The starting design is an antibody Fv modelled against a helix-turn-helix DNA binding domain protein from Omegavirus.

Target sequence: MSLTDRLAARRQYATLSNNGCATCKWLATRSNQERADIDAWIDAGLSLTPLHEECVAEGLPVGLSAFTGHVRKCHKR

Starting design: VH: EVQLVQSGAEVKKPGESLRISCKGSGYISPNDFIEWVRQMPGKGLEWMGDIHLDNSITTYSPSFQGHVTISADKSISTAYLQWSSLKASDTAMYYCARDMVRIGRVLEYWGQGTLVTVSS VL: DIVMTQTPLSLPVTPGEPASISCKSSQSLLNEYQGRNQLTWYLQKPGQSPQLLIYWASNRASGVPDRFSGSGSGTDFTLKISRVEAEDVGVYYCQNTLSNPDTFGQGTKLEIK

A model of the two together, with the target as the first chain:
């Protein structure tokens, strides 16, 4: 991913409201397919650790504890 | 059918340790959470904290942080609430609840409660 | 901590009549990214464990009769029972499920008079 693409993603994230969890805020910058893939992983009962690692590689700005908290409070039913 | 079965009532003295349990039966997703709720005699509900069954990451209410320990053994679908030194003010009913997160609906199951009585 | 304030604290009702319970939060419970108000209602019948009634402010849980409805947004929420039945007696709680700690309201005791 180019520097231009990475800066655009960071700018989009920075302009979103902070009224909500930081994982939700990051997910709003992802495609519909990416969100669906993340939801499917969680719903399958697969480990959150490797999912979190992949999300961090794509710019998720929170640790596993905050990511786990997002799953409890905000994961789509 | 999912059920949460809690350990039996306890009568303890101040200073004693205690661990109570909450065991799930039926299908329990590793991504489910168990939360603990206190209800002191004649009082309302107080959220104590929760645990993710698969990774054991816990969250505590500030009111309970450092006063209790929440843990889990995912191999037997069981969560625990533990005190190292009980106080008379710990006398209460303790409930566990499961937050089952699925696409389409949220279902929540509660255990039957564990009465803990701490008196000299 | 988000403070949850319920009114009334005691609610005597004649069978067949409607009932309404207010819950106000000290901060908005709207998750702006999902568009959902993370407010949950429970009923604790005498001698029983709490049971889920309403999640995300207005969604009835499975098995909950349609005489129960939830509404509201932001900081102001309402639970309504269109026709109170004897089995509806108990204490009703609202709960913040947006942010830790997941604070409960004080409870509203519904009684048949």
């Amino acid at each position: 991913m180019s520097l231009t693409d990475r800066l655009a993603a960071r700018r989009q994230y920075a302009t979103l409201s902070n009224n909500g969890c930081a994982t939700c805020k990051w997910l709003a910058t992802r495609s519909n397919q990416e969100r669906a893939d993340i939801d499917a992983w969680i719903d399958a009962g697969l480990s959150l650790t490797p999912l979190h690692e992949e999300c961090v590689a794509e710019g998720l700005p929170v640790g596993l504890s905050a990511f786990t908290g997002h799953v409890r409070k905000c994961h789509k039913r | 059918e999912v059920q949460l079965v809690q350990s039996g009532a306890e009568v303890k003295k101040p200073g004693e340790s205690l661990r109570i349990s909450c065991k799930g039966s039926g299908y329990i997703s590793p991504n489910d959470f168990i939360e603990w709720v206190r209800q002191m005699p004649g009082k309302g509900l107080e959220w104590m904290g929760d645990i993710h069954l698969d990774n054991s990451i816990t969250t505590y209410s500030p009111s309970f942080q450092g006063h209790v320990t929440i843990s889990a053994d995912k191999s037997i679908s069981t969560a625990y609430l533990q005190w190292s030194s009980l106080k008379a003010s710990d006398t209460a009913m303790y409930y566990c609840a499961r937050d089952m997160v699925r696409i389409g609906r949220v279902l929540e199951y509660w255990g039957q409660g564990t009465l803990v009585t701490v008196s000299s | 901590d988000i403070v949850m304030t319920q009114t009334p604290l005691s609610l005597p009702v004649t069978p067949g009549e409607p009932a309404s319970i207010s819950c106000k939060s000290s901060q908005s419970l709207l998750n702006e990214y999902q568009g959902r108000n993370q407010l949950t209602w429970y009923l604790q019948k005498p001698g029983q464990s709490p049971q889920l009634l309403i999640y995300w402010a207005s969604n009835r849980a499975s098995g909950v009769p349609d005489r129960f409805s939830g509404s509201g947004s932001g900081t102001d929420f309402t639970l309504k029972i269109s026709r109170v039945e004897a089995e509806d007696v108990g204490v009703y709680y609202c709960q913040n499920t947006l942010s830790n700690p997941d604070t409960f309201g004080q409870g509203t005791k519904l009684e048949i008079k």

Every structure and outcome here comes from computation, not measurement. Numbering is sequential along each chain; antibody residues are marked heavy or light, and unmarked residues belong to the target.

Heavy F33, H52 and I57 lie against a helical surface around target T68, while heavy N31 hydrogen-bonds to the backbone of I42 and L46. Heavy E35, heavy D50 and light D102 form salt bridges with R72, and light Y33 rests on L16, C24 and K25. This design is our first baseline.

What happens with M to E at heavy position 100, where the CDR-H3 methionine has no lasting contact with the target?

Result: The change is predicted to stabilize the complex and enters the baseline. Glutamate makes no lasting contact either, and some contacts elsewhere disappear, so the interface does not explain the gain.

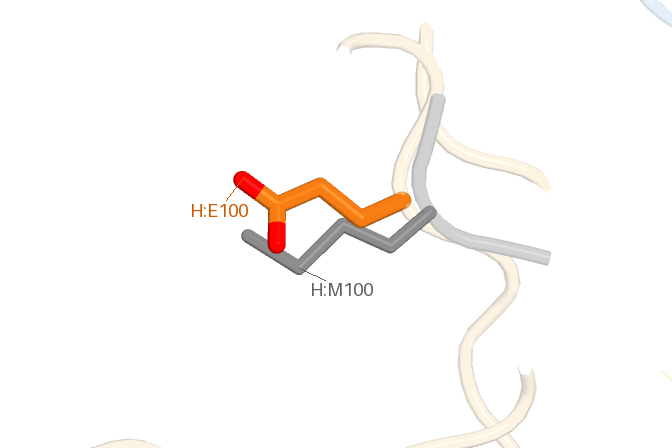
M to E at heavy position 100, old side chain gray and new orange, with no target residue (blue in other close-ups) near enough to draw. These views use one predicted model apiece and draw its polar contacts as dashes; the text counts only contacts that most of the models share.

Heavy R102 lies against target D43. What does R to N at position 102 do?

Result: This variant is less likely to bind, by the model. Asparagine only grazes D43, and the loss probably reflects removing a long, positive side chain from beside an acid.

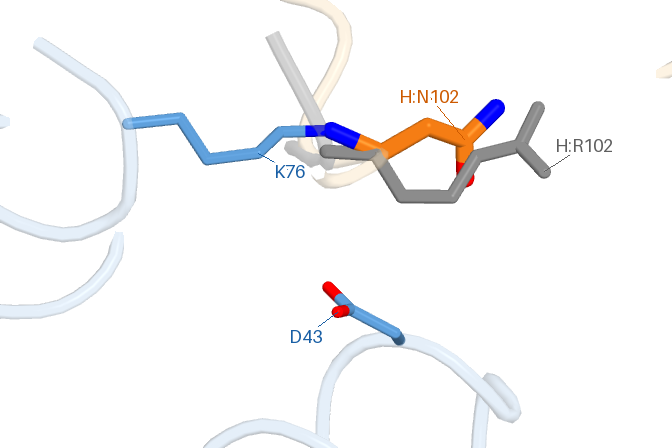
R to N at heavy position 102, with target D43 and K76.

How about T to V at heavy position 59, a CDR-H2 threonine with no consistent target contact?

Result: The change is computed to be about neutral, and the baseline stays. The similarly sized valine also leaves the target alone, which may be why it matters little.

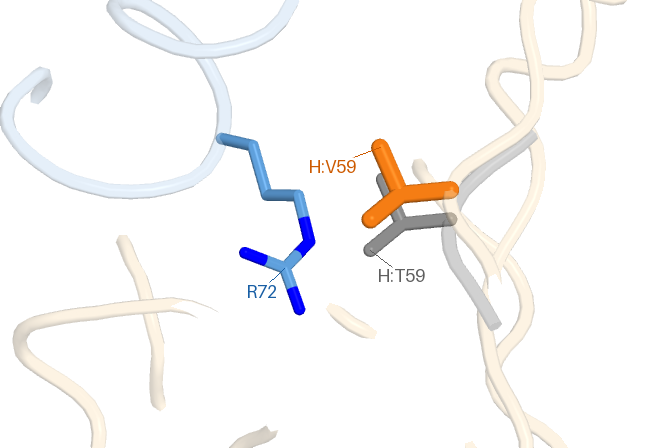
T to V at heavy position 59, with target R72.

Heavy D50 presses against R72 and pairs with its charge. What follows from D to I at position 50?

Result: The change is predicted to destabilize the complex greatly. The antibody adopts a different pose, with isoleucine against Y13 and L16, suggesting that the aspartate helps hold the original arrangement.

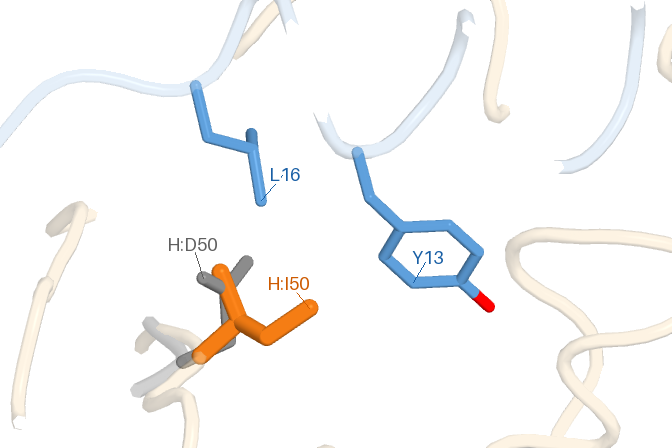
D to I at heavy position 50, with target Y13 and L16 and the old binder overlaid on the new pose.

Heavy R105 sits against another arginine, target R77. What would you expect from R to P at position 105?

Result: This variant is more likely to bind, by the model, and becomes the baseline. Proline just brushes R72 and K73, and the backbone of light T97 gains a hydrogen bond to K73. Relief of repulsion between positive charges is a likely reason.

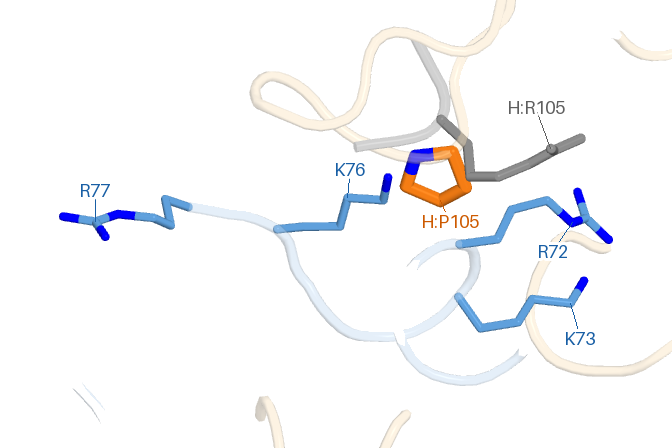
R to P at heavy position 105, with target R72, K73, K76 and R77.

In CDR-L3, light N100 hydrogen-bonds to R72 and K73. How does N to G at position 100 fare?

Result: Predicted stability is about the same, so the baseline keeps asparagine. Glycine bonds to K73 through its backbone, perhaps making up for part of what is lost.

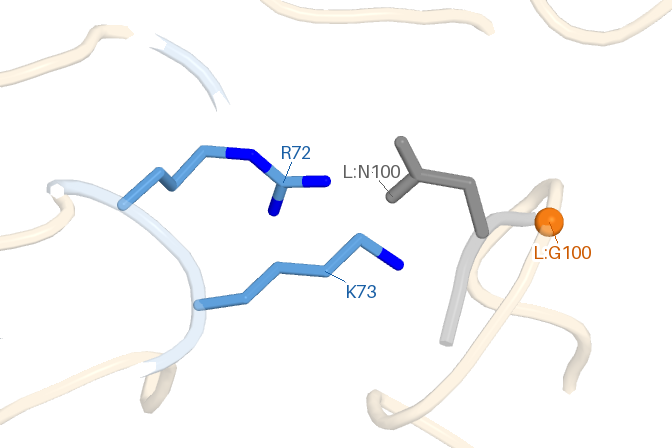
N to G at light position 100, with target R72 and K73.

Heavy D99 only just reaches R72. What comes of D to E at position 99?

Result: The change is computed to be unfavorable. The longer glutamate lies against R72 and forms a salt bridge, but heavy E35 loses its packing there and light E32 its hydrogen bond to S17. Another partner may crowd an already well-surrounded arginine.

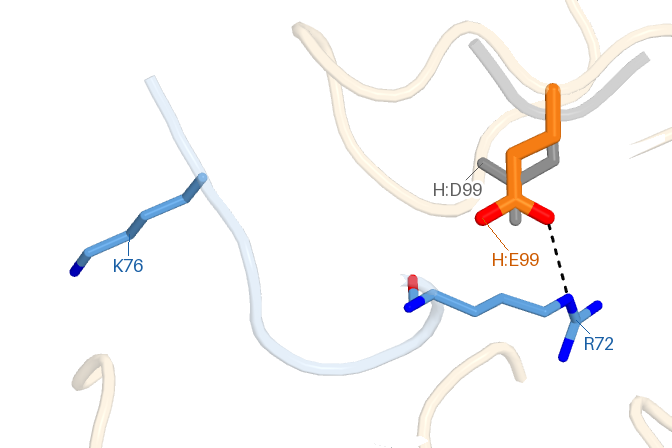
D to E at heavy position 99, with target R72 and K76.

And N to S at light position 31, where the CDR-L1 asparagine grazes C74?

Result: The change is predicted to stabilize the complex and joins the baseline. Serine has no lasting target contact, but R77 gains a salt bridge with heavy D99, a hydrogen bond with the heavy E100 backbone and packing from heavy P105. The benefit seems indirect, outweighing lost hydrogen bonds to K73 and lost packing on R72.

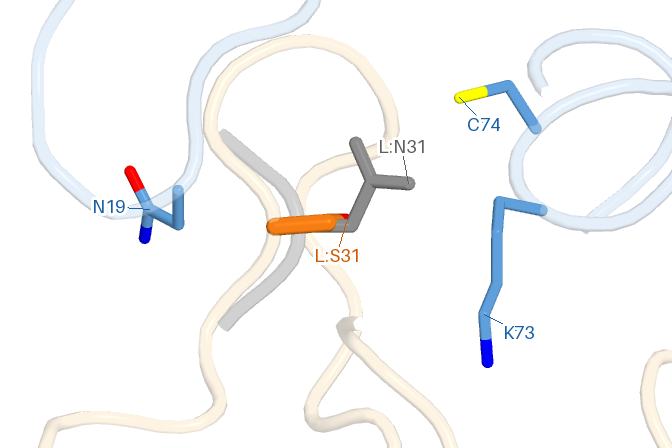
N to S at light position 31, with target N19, K73 and C74.

Next door, light L30 brushes N19. What does L to I at position 30 bring?

Result: The variant is about as likely to bind, by the model, and is not kept. Isoleucine makes no persistent contact, suggesting that the touch on N19 contributes little.

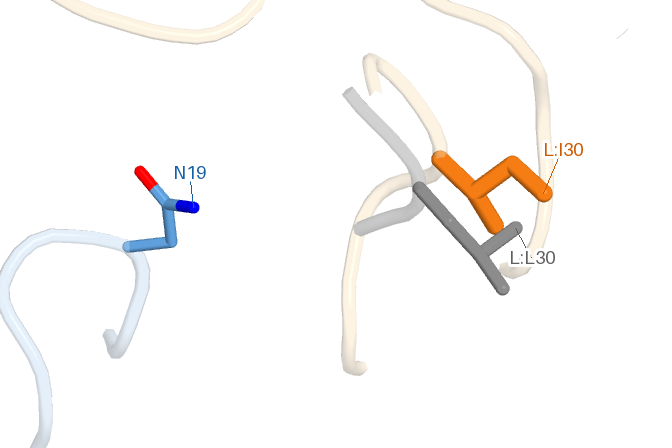
L to I at light position 30, with target N19.

Return to heavy D50 and its salt bridge with R72. What about D to Q at position 50?

Result: The change is computed to be unfavorable. Neutral glutamine still lies against R72 but cannot form the salt bridge, a likely cause. Heavy D99, E100 and P105 also lose their contacts with R77.

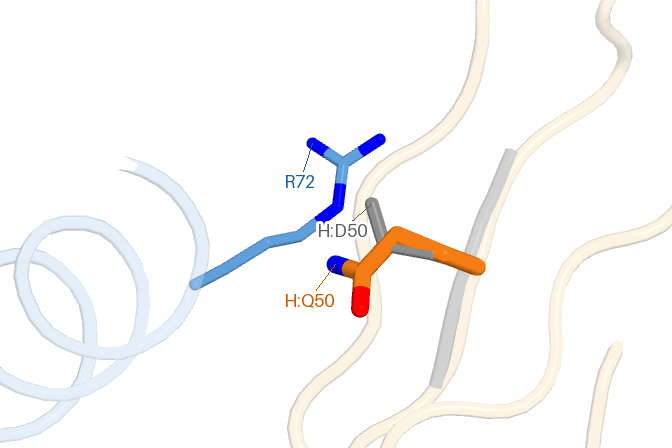
D to Q at heavy position 50, with target R72.

The ring of heavy F33, in CDR-H1, covers T68, V71 and R72. How does F to L at position 33 compare?

Result: This variant is far less likely to bind, by the model. Of those contacts, leucine keeps only R72; it is probably too small to cover the patch.

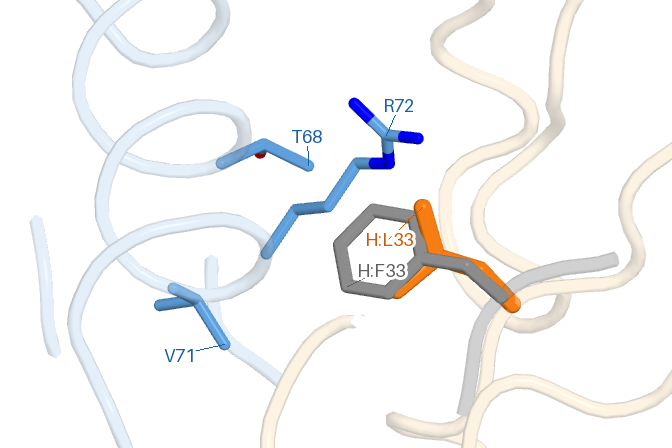
F to L at heavy position 33, with target T68, V71 and R72.

What if that same ring, over T68, V71 and R72, is exchanged through F to K at heavy position 33?

Result: The change is predicted to destabilize the complex severely. No reliable arrangement emerges, so there are no contacts to read. A positive charge plausibly fits poorly beside R72 and nonpolar V71.

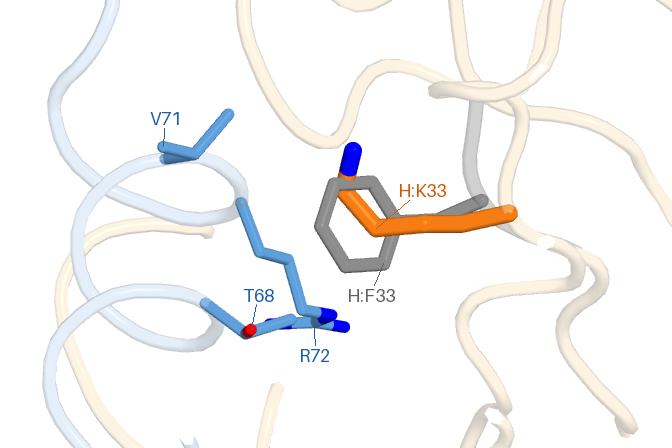
F to K at heavy position 33, with target T68, V71 and R72.

Light L98 has glancing contact with N19 and K73. Where does L to V at position 98 lead?

Result: The change is computed to be unfavorable. Valine grazes only K73, and heavy D99, E100 and P105 lose their hold on R77, which may account for the cost.

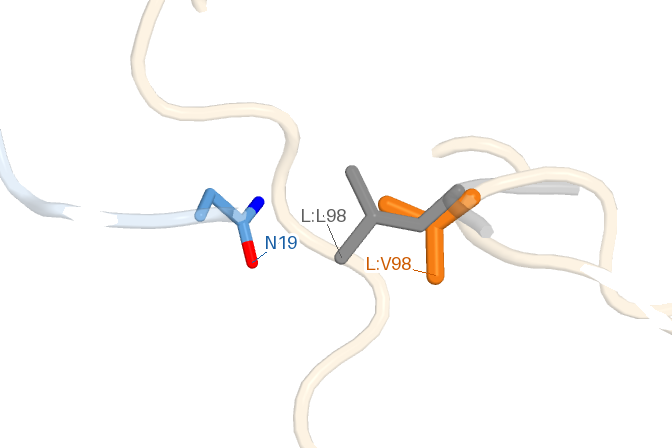
L to V at light position 98, with target N19.

And L to R at light position 98, replacing the same leucine beside N19 and K73?

Result: This variant is less likely to bind, by the model. Arginine skims both residues, yet the same R77 contacts vanish. Leucine may therefore support the neighboring loops in a way neither replacement does.

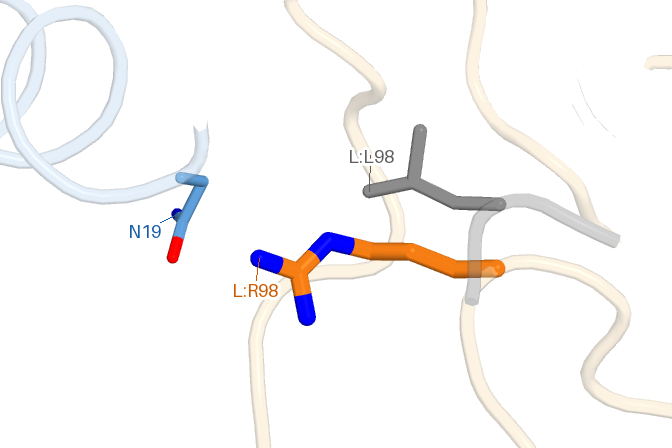
L to R at light position 98, with target N19.

What does F to W at heavy position 33 do, where phenylalanine rests on T68, V71 and R72?

Result: The change is computed to be strongly unfavorable. Tryptophan touches the same residues, but heavy D99 and E100 lose R77, and heavy R102 loses D43. The larger ring probably shifts the fit; taken with leucine and lysine, this suggests that both size and chemistry matter here.

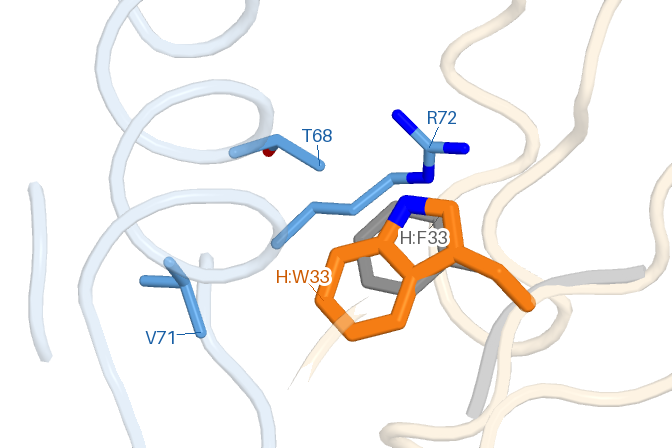
F to W at heavy position 33, with target T68, V71 and R72 and the old binder overlaid on the new pose.

How does D to Y at heavy position 50 fare, replacing the aspartate paired with R72?

Result: The change is predicted to destabilize the complex. Tyrosine lies against R72 without a salt bridge, and heavy D99 and E100 lose their bonds to R77. As with isoleucine and glutamine, the missing negative charge is the likely cause.

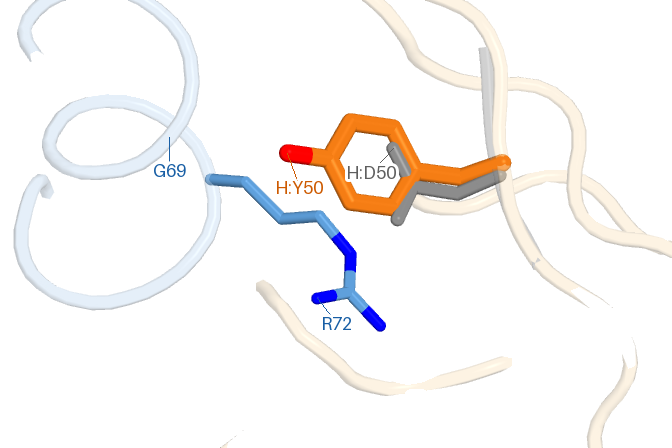
D to Y at heavy position 50, with target G69 and R72.

The best design overall carries M to E at heavy position 100, R to P at heavy position 105 and N to S at light position 31. It is far more likely to bind than the start, by the model, and its interface is predicted with confidence.

Final design: VH: EVQLVQSGAEVKKPGESLRISCKGSGYISPNDFIEWVRQMPGKGLEWMGDIHLDNSITTYSPSFQGHVTISADKSISTAYLQWSSLKASDTAMYYCARDEVRIGPVLEYWGQGTLVTVSS VL: DIVMTQTPLSLPVTPGEPASISCKSSQSLLSEYQGRNQLTWYLQKPGQSPQLLIYWASNRASGVPDRFSGSGSGTDFTLKISRVEAEDVGVYYCQNTLSNPDTFGQGTKLEIK

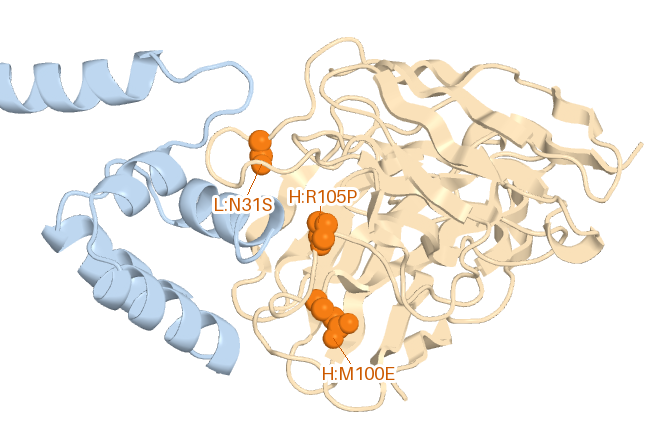
The whole final complex, target pale blue and antibody pale orange, with side chains that differ from the start as orange spheres.

What, then, does this target want? The predictions favor acids around its basic residues: heavy E35, D50 and D99 and light D102 at R72, with heavy D99 also reaching R77 and light D102 reaching K73. They favor phenylalanine at heavy position 33 over T68 and V71, and arginine at heavy position 102 beside D43. Heavy E100 and P105 and light S31 and L98 are also preferred, probably in large part for indirect reasons.

By the same predictions, avoid removing the charge at heavy position 50, lengthening the acid at heavy position 99, or putting a smaller, larger or positive side chain at heavy position 33. Avoid, too, arginine at heavy position 105, where it faces the like charge of R77.